# Mutating a helical minibinder against a Flavobacteriales ABM domain protein

The target is an ABM domain-containing protein from Flavobacteriales, and the sequence used may cover just one domain. The binder has 67 residues and two helices.

Target sequence: MKKILMTTILIFIIALYSCDSNSSKNISDSVFHNNELISMVYMKSNNKTEKEIDDFSDYYQKRMNELEPNVLSWKFFKSQNGQITLLERYIDEAAIFNHIENVSEGKPMEQDFIKFLDHFLIDSIEYYGKTSQDFKDTIETFGFPISYKELISGFSK

Starting binder: MSAEKARRLIKLARYFAYLYIRAALNQWKNTPDPGSEEARRELRRQVREILRRLAAVIRRLLRKAAQ

The target's site is mostly helical, with a hydrophobic patch formed by Phe113, Ile114, Leu117, Phe142 and Phe144. Around it lie Thr138, Thr141, the loop residues Asn46 and Asn47, and acids including Glu105, Asp118, Asp134, Asp137 and Glu140. Below, Asn46, Asn47 and everything numbered above 67 belong to the target, and all other residues to the binder.

Structures and effects on binding all come from a prediction model's assessment of the interface, and none is measured. Each round mutates the parent sequence, meaning the best design so far, and is judged against it.

## Round 1: R22A and Q27T

In the binder's first helix, Arg22 rests on the target's Ile114, while Gln27 grazes Asn46 and Asn47. With R22A and Q27T, predicted affinity is essentially unchanged, and the parent stays. Ala22 makes no steady contact, while Thr27 hydrogen-bonds to Asn46 and Asp118. Either both positions matter little, or the loss and gain cancel.

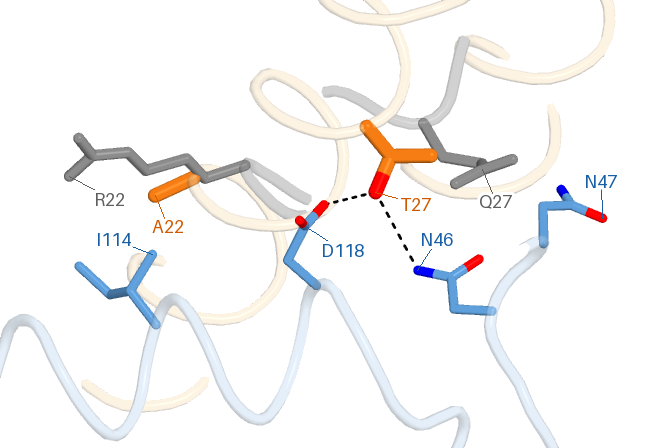
Q27T and R22A near the target's Asn46, Asn47, Ile114 and Asp118, with old side chains gray, new ones orange and target residues blue. The close-ups each come from a single predicted structure, whose polar contacts are dashed; some don't hold up in repeat predictions, and the text doesn't count them.

## Round 2: L9F and Y15F

L9F replaces a leucine lying against Asp137, Thr138 and Thr141. Y15F removes the hydroxyl from a tyrosine that contacts Ser104 and Glu105 and hydrogen-bonds to Glu110. Predicted affinity falls sharply. Both phenylalanines keep the same packing partners, but the hydrogen bond is gone. Its loss may be costly on this polar edge, though a ring at position 9 could also fit poorly.

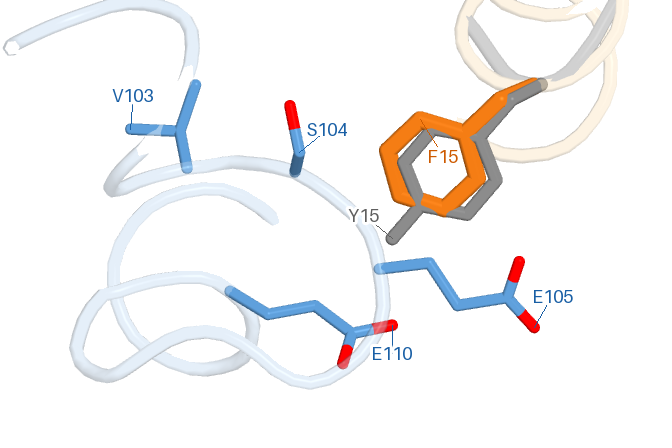
Y15F beside the target's Val103, Ser104, Glu105 and Glu110.

## Round 3: A13L and A23E

Ala13 faces the target's Thr141 and Ala23 faces Leu117. Enlarging them with A13L and A23E is predicted to diminish binding. Leu13 reaches Thr138 and Phe142, but Met1 and Leu9 lose Asp137. Glu23 hydrogen-bonds to Asn46 while sitting close to the acidic Asp118. Crowding and charge repulsion are both plausible causes.

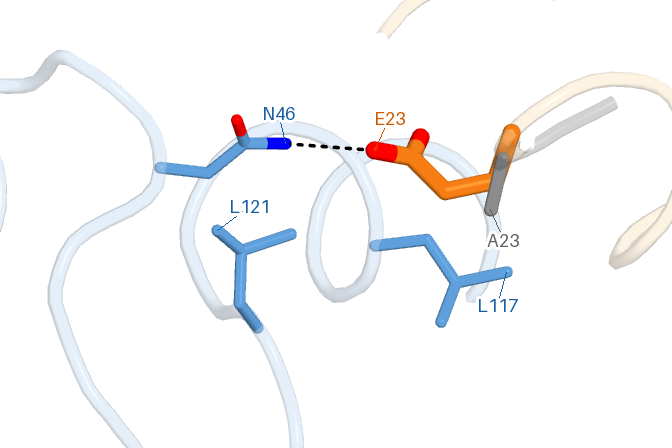
A23E near the target's Asn46, Leu117 and Leu121, with the old binder laid onto the new pose.

## Round 4: L12N and R53F

Leu12 touches the target's Thr141, and Arg53, on the second helix, lies against Phe144. The variant carrying L12N and R53F is far inferior by the score. Phe53 spreads over Thr141, Phe142 and Gly143, whereas Asn12 has no steady partner. The new aromatic packing apparently cannot make up for losing the leucine, the arginine or both.

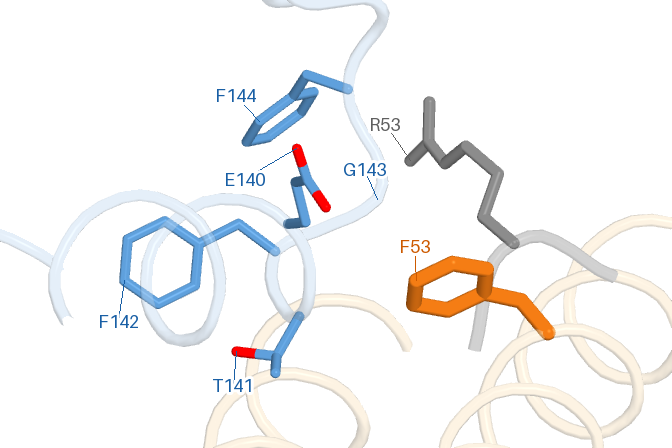
R53F beside the target's stretch from Glu140 to Phe144.

## Round 5: R53K and R60F

R53K shortens the arginine on Phe144, and R60F replaces one that forms a salt bridge with Glu140. Predicted affinity is much lower. Lys53 only brushes Gly143, and Phe60 touches Glu140 without a charge to offer it. The second helix probably suffers from losing reach, a salt bridge, or the two together.

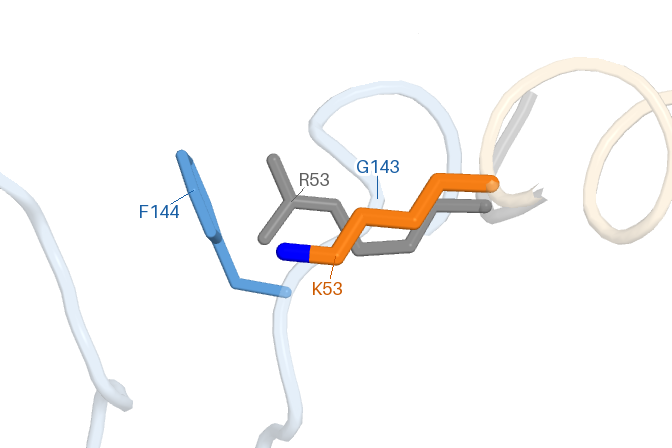
R53K near the target's Gly143 and Phe144.

## Round 6: L9E and A13H

L9E and A13H alter neighbours on the first helix that both touch Thr141, with Leu9 also covering Asp137 and Thr138. Predicted affinity falls. His13 hydrogen-bonds to Thr141, but Glu9 finds no steady contact. The binder shifts, and Tyr20 loses its hydrogen bond to the Phe142 backbone. An acid is a likely mismatch near Asp137, and position 13 may again lack room.

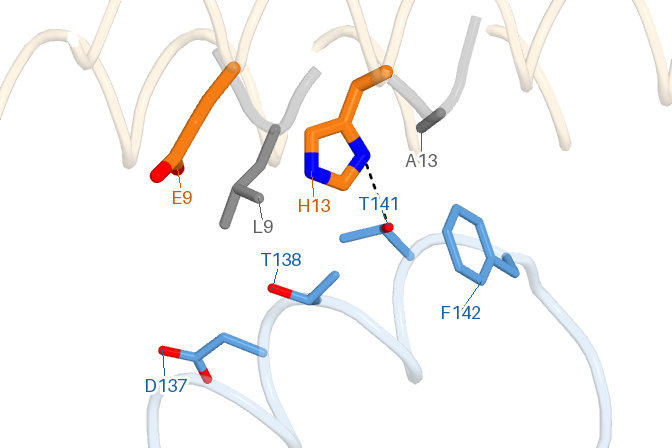
A13H and L9E near the target's Asp137, Thr138, Thr141 and Phe142.

## Round 7: Y18R and K64R

Tyr18 has no steady contact with the target, while Lys64 pairs with Asp137. Together, Y18R and K64R are predicted to boost binding, and this variant becomes the parent sequence. Arg18 forms a salt bridge with Glu105, and Arg64 spans Asp137 and Glu140. Tyr15 also gains a hydrogen bond to the Val103 backbone. Long cationic side chains seem to suit the acidic rim, although the credit cannot be divided between them.

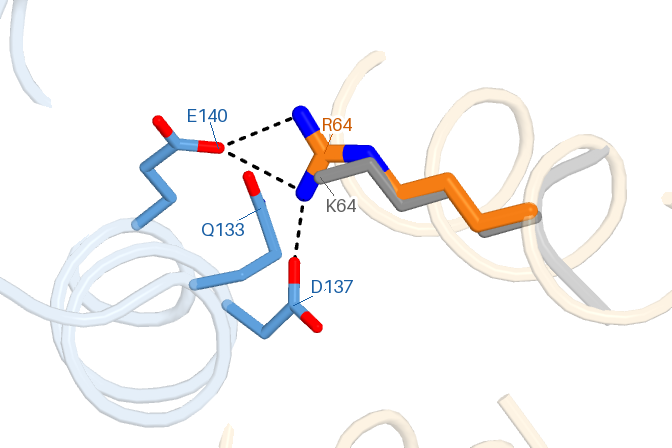
K64R beside the target's Gln133, Asp137 and Glu140.

## Round 8: L19M and R60K

Leu19 sits on Phe113, Ile114 and Leu117, and Arg60 now only skims Glu140. With L19M and R60K, predicted affinity is higher, so both are carried forward. Met19 keeps Phe113 and Ile114 but gives up Leu117, and Lys60 forms a salt bridge with Glu140. Elsewhere, Leu12 reaches Ile100 and Lys5 pairs with Asp137. The gain may come from better charge pairing, from the flexible methionine letting the helix settle, or from both.

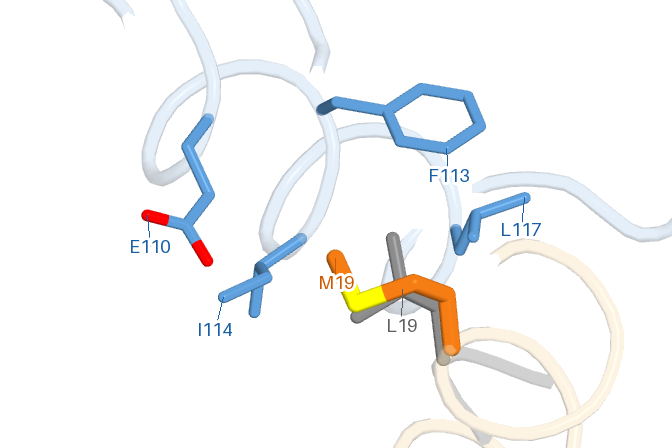
L19M among the target's Glu110, Phe113, Ile114 and Leu117.

## Round 9: S2T and Q27R

Ser2, in the binder's N-terminal loop, has no steady partner, and Gln27 touches the target's Asn47. S2T and Q27R leave predicted affinity about level, and neither is kept. Thr2 stays clear of the target, while Arg27 adds a hydrogen bond to Asn46. As in round 1, bonding to this loop brings no evident benefit, perhaps because water competes well at the edge.

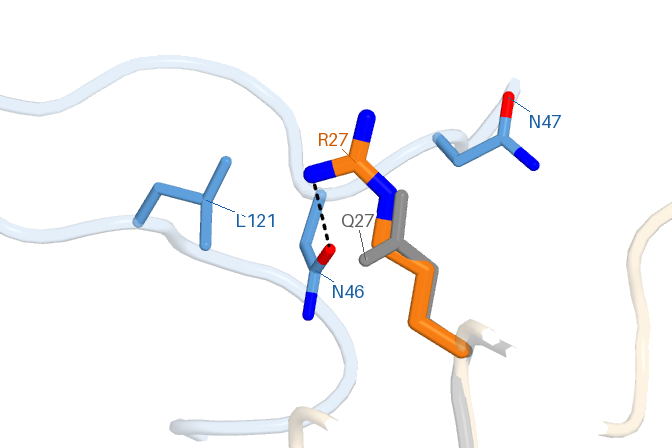
Q27R near the target's Asn46, Asn47 and Leu121.

## Round 10: Y15R and F16L

Y15R replaces the tyrosine that lies along Val103, Ser104 and Glu105 and bonds to the Val103 backbone. F16L replaces the ring set against Phe113, Thr141 and Phe142. The pair is predicted to diminish binding greatly. Arg15 forms a salt bridge with Glu101, while Leu16 contacts Ile100 and Phe142 but misses Phe113. The binder slides, and Met1, Lys5 and Leu9 all leave Asp137, suggesting that one or both rings hold it in register.

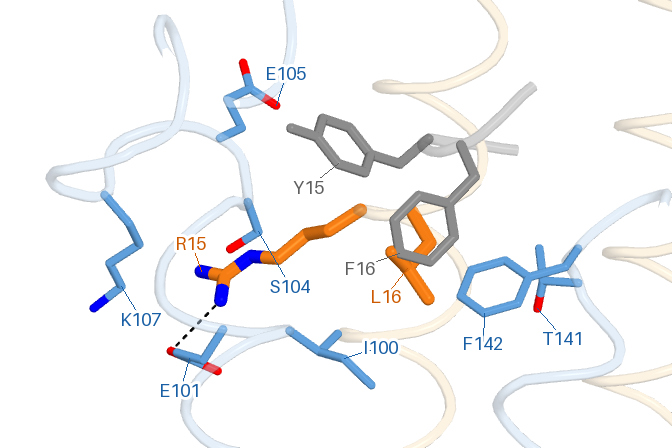
Y15R and F16L near the target's Ile100, Glu101, Ser104, Glu105, Thr141 and Phe142.

## Round 11: R22F and R53S

Arg22 leans on the target's Ile114, and Arg53 on Gly143 and Phe144. After R22F and R53S, predicted affinity is lower. Phe22 makes no steady contact, and Ser53 hydrogen-bonds to the Gly143 backbone but leaves Phe144. Since round 1 tolerates the loss of Arg22, position 53 is the likelier cause.

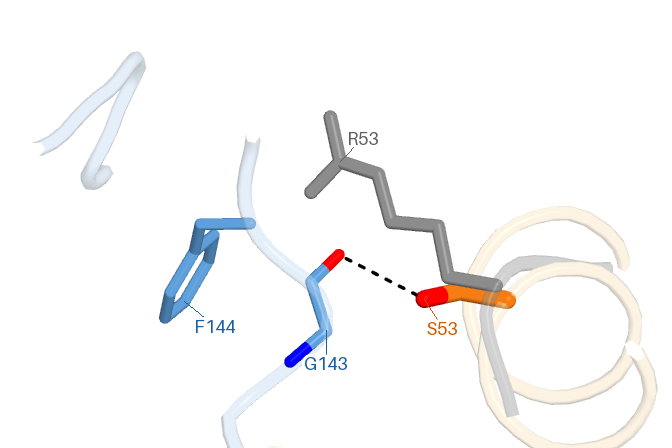
R53S beside the target's Gly143 and Phe144.

## Round 12: K5H and F16I

Lys5 forms salt bridges with Asp134 and Asp137, and Phe16 contacts Phe113, Thr141 and Phe142. Introducing K5H and F16I makes predicted affinity fall steeply. His5 offers only a hydrogen bond to Asp134, and Ile16 no longer reaches Phe113. A mostly neutral histidine probably serves the acids less well, and isoleucine seems too short to span the hydrophobic patch.

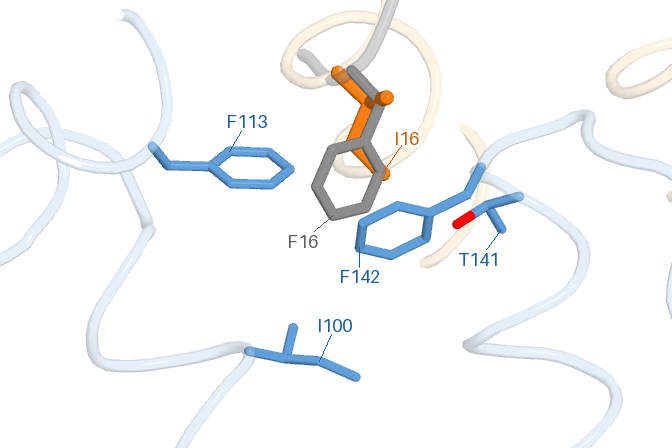
F16I among the target's Ile100, Phe113, Thr141 and Phe142.

## Round 13: Y20A and R53K

Tyr20 nestles against Leu117, Phe142 and Phe144 and hydrogen-bonds to the Phe142 backbone, while Arg53 covers Gly143 and Phe144. The combination of Y20A and R53K is greatly inferior by the score. Ala20 retains only a contact with Phe142, Lys53 hardly reaches the target, and the binder moves. Neither residue now touches Phe144, which plausibly frees this end of the interface.

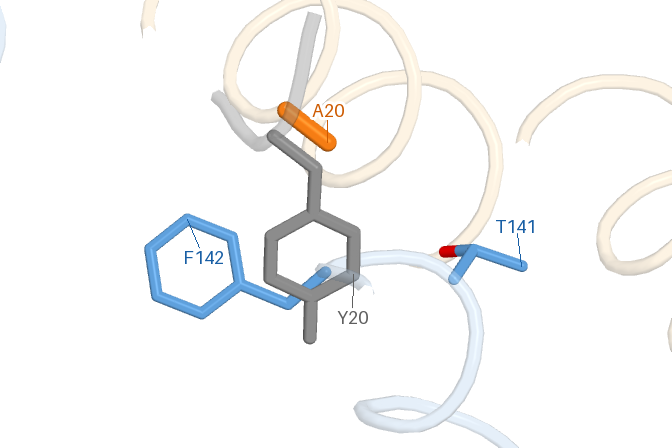
Y20A near the target's Thr141 and Phe142, with the old binder laid onto the new pose.

## Round 14: M1L and Y20M

M1L changes the N-terminal residue resting on Asp137, and Y20M changes the tyrosine against Leu117, Phe142 and Phe144. Predicted affinity is far lower. Leu1 merely grazes Asp134. Met20 keeps both phenylalanines but loses Leu117 and the backbone hydrogen bond. Taken with round 13, this suggests that position 20 needs more than hydrophobicity, though neither round changes it alone.

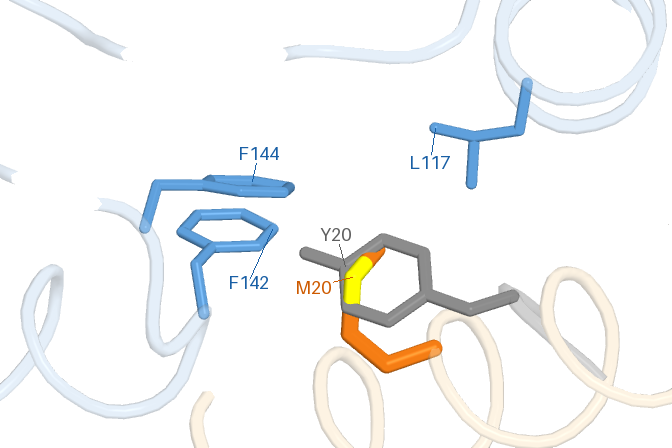
Y20M beside the target's Leu117, Phe142 and Phe144.

## Round 15: L9H and R64I

Leu9 covers Asp137, Thr138 and Thr141, and Arg64 pairs with Asp137. L9H with R64I is predicted to diminish binding. His9 keeps the leucine's partners and adds hydrogen bonds to Thr138, but Ile64 scarcely touches Asp137, and Lys5 loses its bridge to that residue too. Stripping the acid of these partners may outweigh the new bonds.

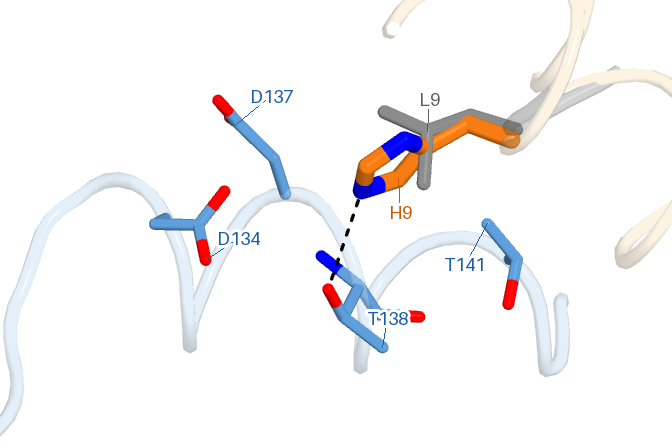
L9H near the target's Asp134, Asp137, Thr138 and Thr141.

## Round 16: L12K and Q27F

Leu12 lies between the target's Ile100 and Thr141, and Gln27 touches Asn47. Predicted affinity falls a long way with L12K and Q27F. Lys12 keeps Ile100 but loses Thr141, while Phe27 lies on Asn46 and Asn47 and the neighbouring Asn26 loses its hydrogen bond to Asp118. Round 4 also puts a polar residue at position 12, so I suspect the lysine, but Phe27 may contribute.

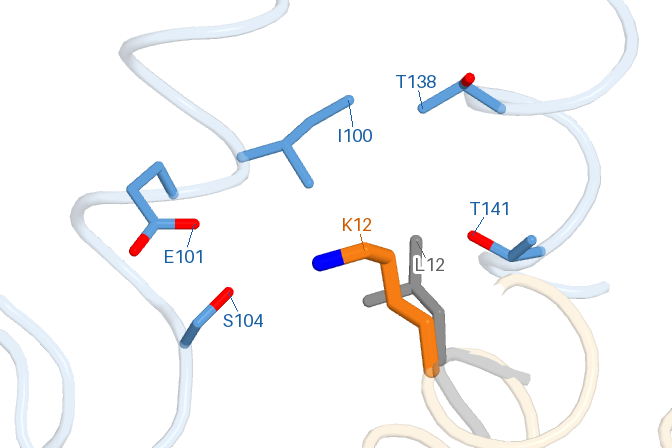
L12K among the target's Ile100, Glu101, Ser104, Thr138 and Thr141.

## Round 17: F16L and M19S

Phe16 and Met19 share the target's Phe113, with the ring also touching Thr141 and Phe142, and the methionine Ile114. F16L and M19S are predicted to diminish binding severely. Ser19 keeps only Phe113, and Leu16 turns to Ile100 and Phe142. The binder slips from Asp137 as it does in round 10. F16L is common to both rounds, making the lost ring the likeliest cause of that movement.

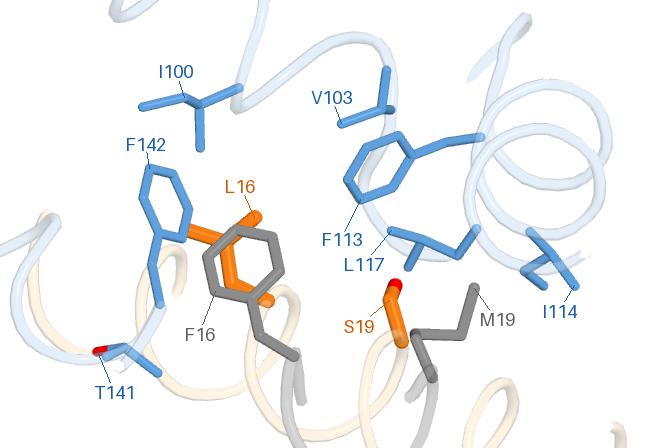
F16L and M19S near the target's Ile100, Phe113, Ile114, Leu117, Thr141 and Phe142.

## The resulting design

The best design is the one from round 8, carrying Y18R, L19M, R60K and K64R. Its predicted affinity is higher than that of the starting binder, and its interface is modelled with confidence.

Final sequence: MSAEKARRLIKLARYFARMYIRAALNQWKNTPDPGSEEARRELRRQVREILRRLAAVIRKLLRRAAQ

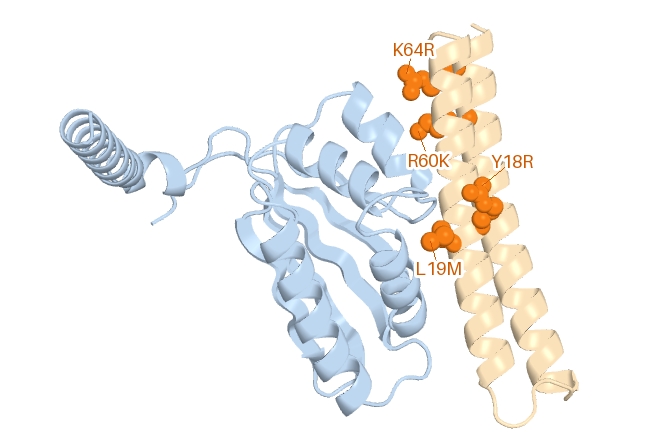
The final complex, with the target pale blue, the binder pale orange and the side chains that differ from the start as orange spheres.

## What this target wants

Because the mutations come in pairs, preferences at single positions remain inferences. At the centre, the predictions favor Phe16 spanning the target's Phe113 and Phe142, and Tyr20 packing against Leu117 and Phe144 while bonding to the Phe142 backbone. Around these, they favor leucines at 9 and 12, a hydrophobic residue such as methionine at 19, and alanines at 13 and 23. Tyr15 appears to suit the polar edge near Ser104, and Arg53 reaches Phe144 where its tested replacements do not.

On the acidic rim, the predictions favor positive charge: Lys5 for Asp134 and Asp137, Arg18 for Glu105, Lys60 for Glu140 and Arg64 for Asp137. Positions 2, 22 and 27 tolerate some substitutions without an evident gain.

The changes to avoid, as modelled, are removing the central rings, making position 12 polar, enlarging the alanines, placing acids near Asp118 or Asp137, and trading salt bridges for hydrophobic side chains.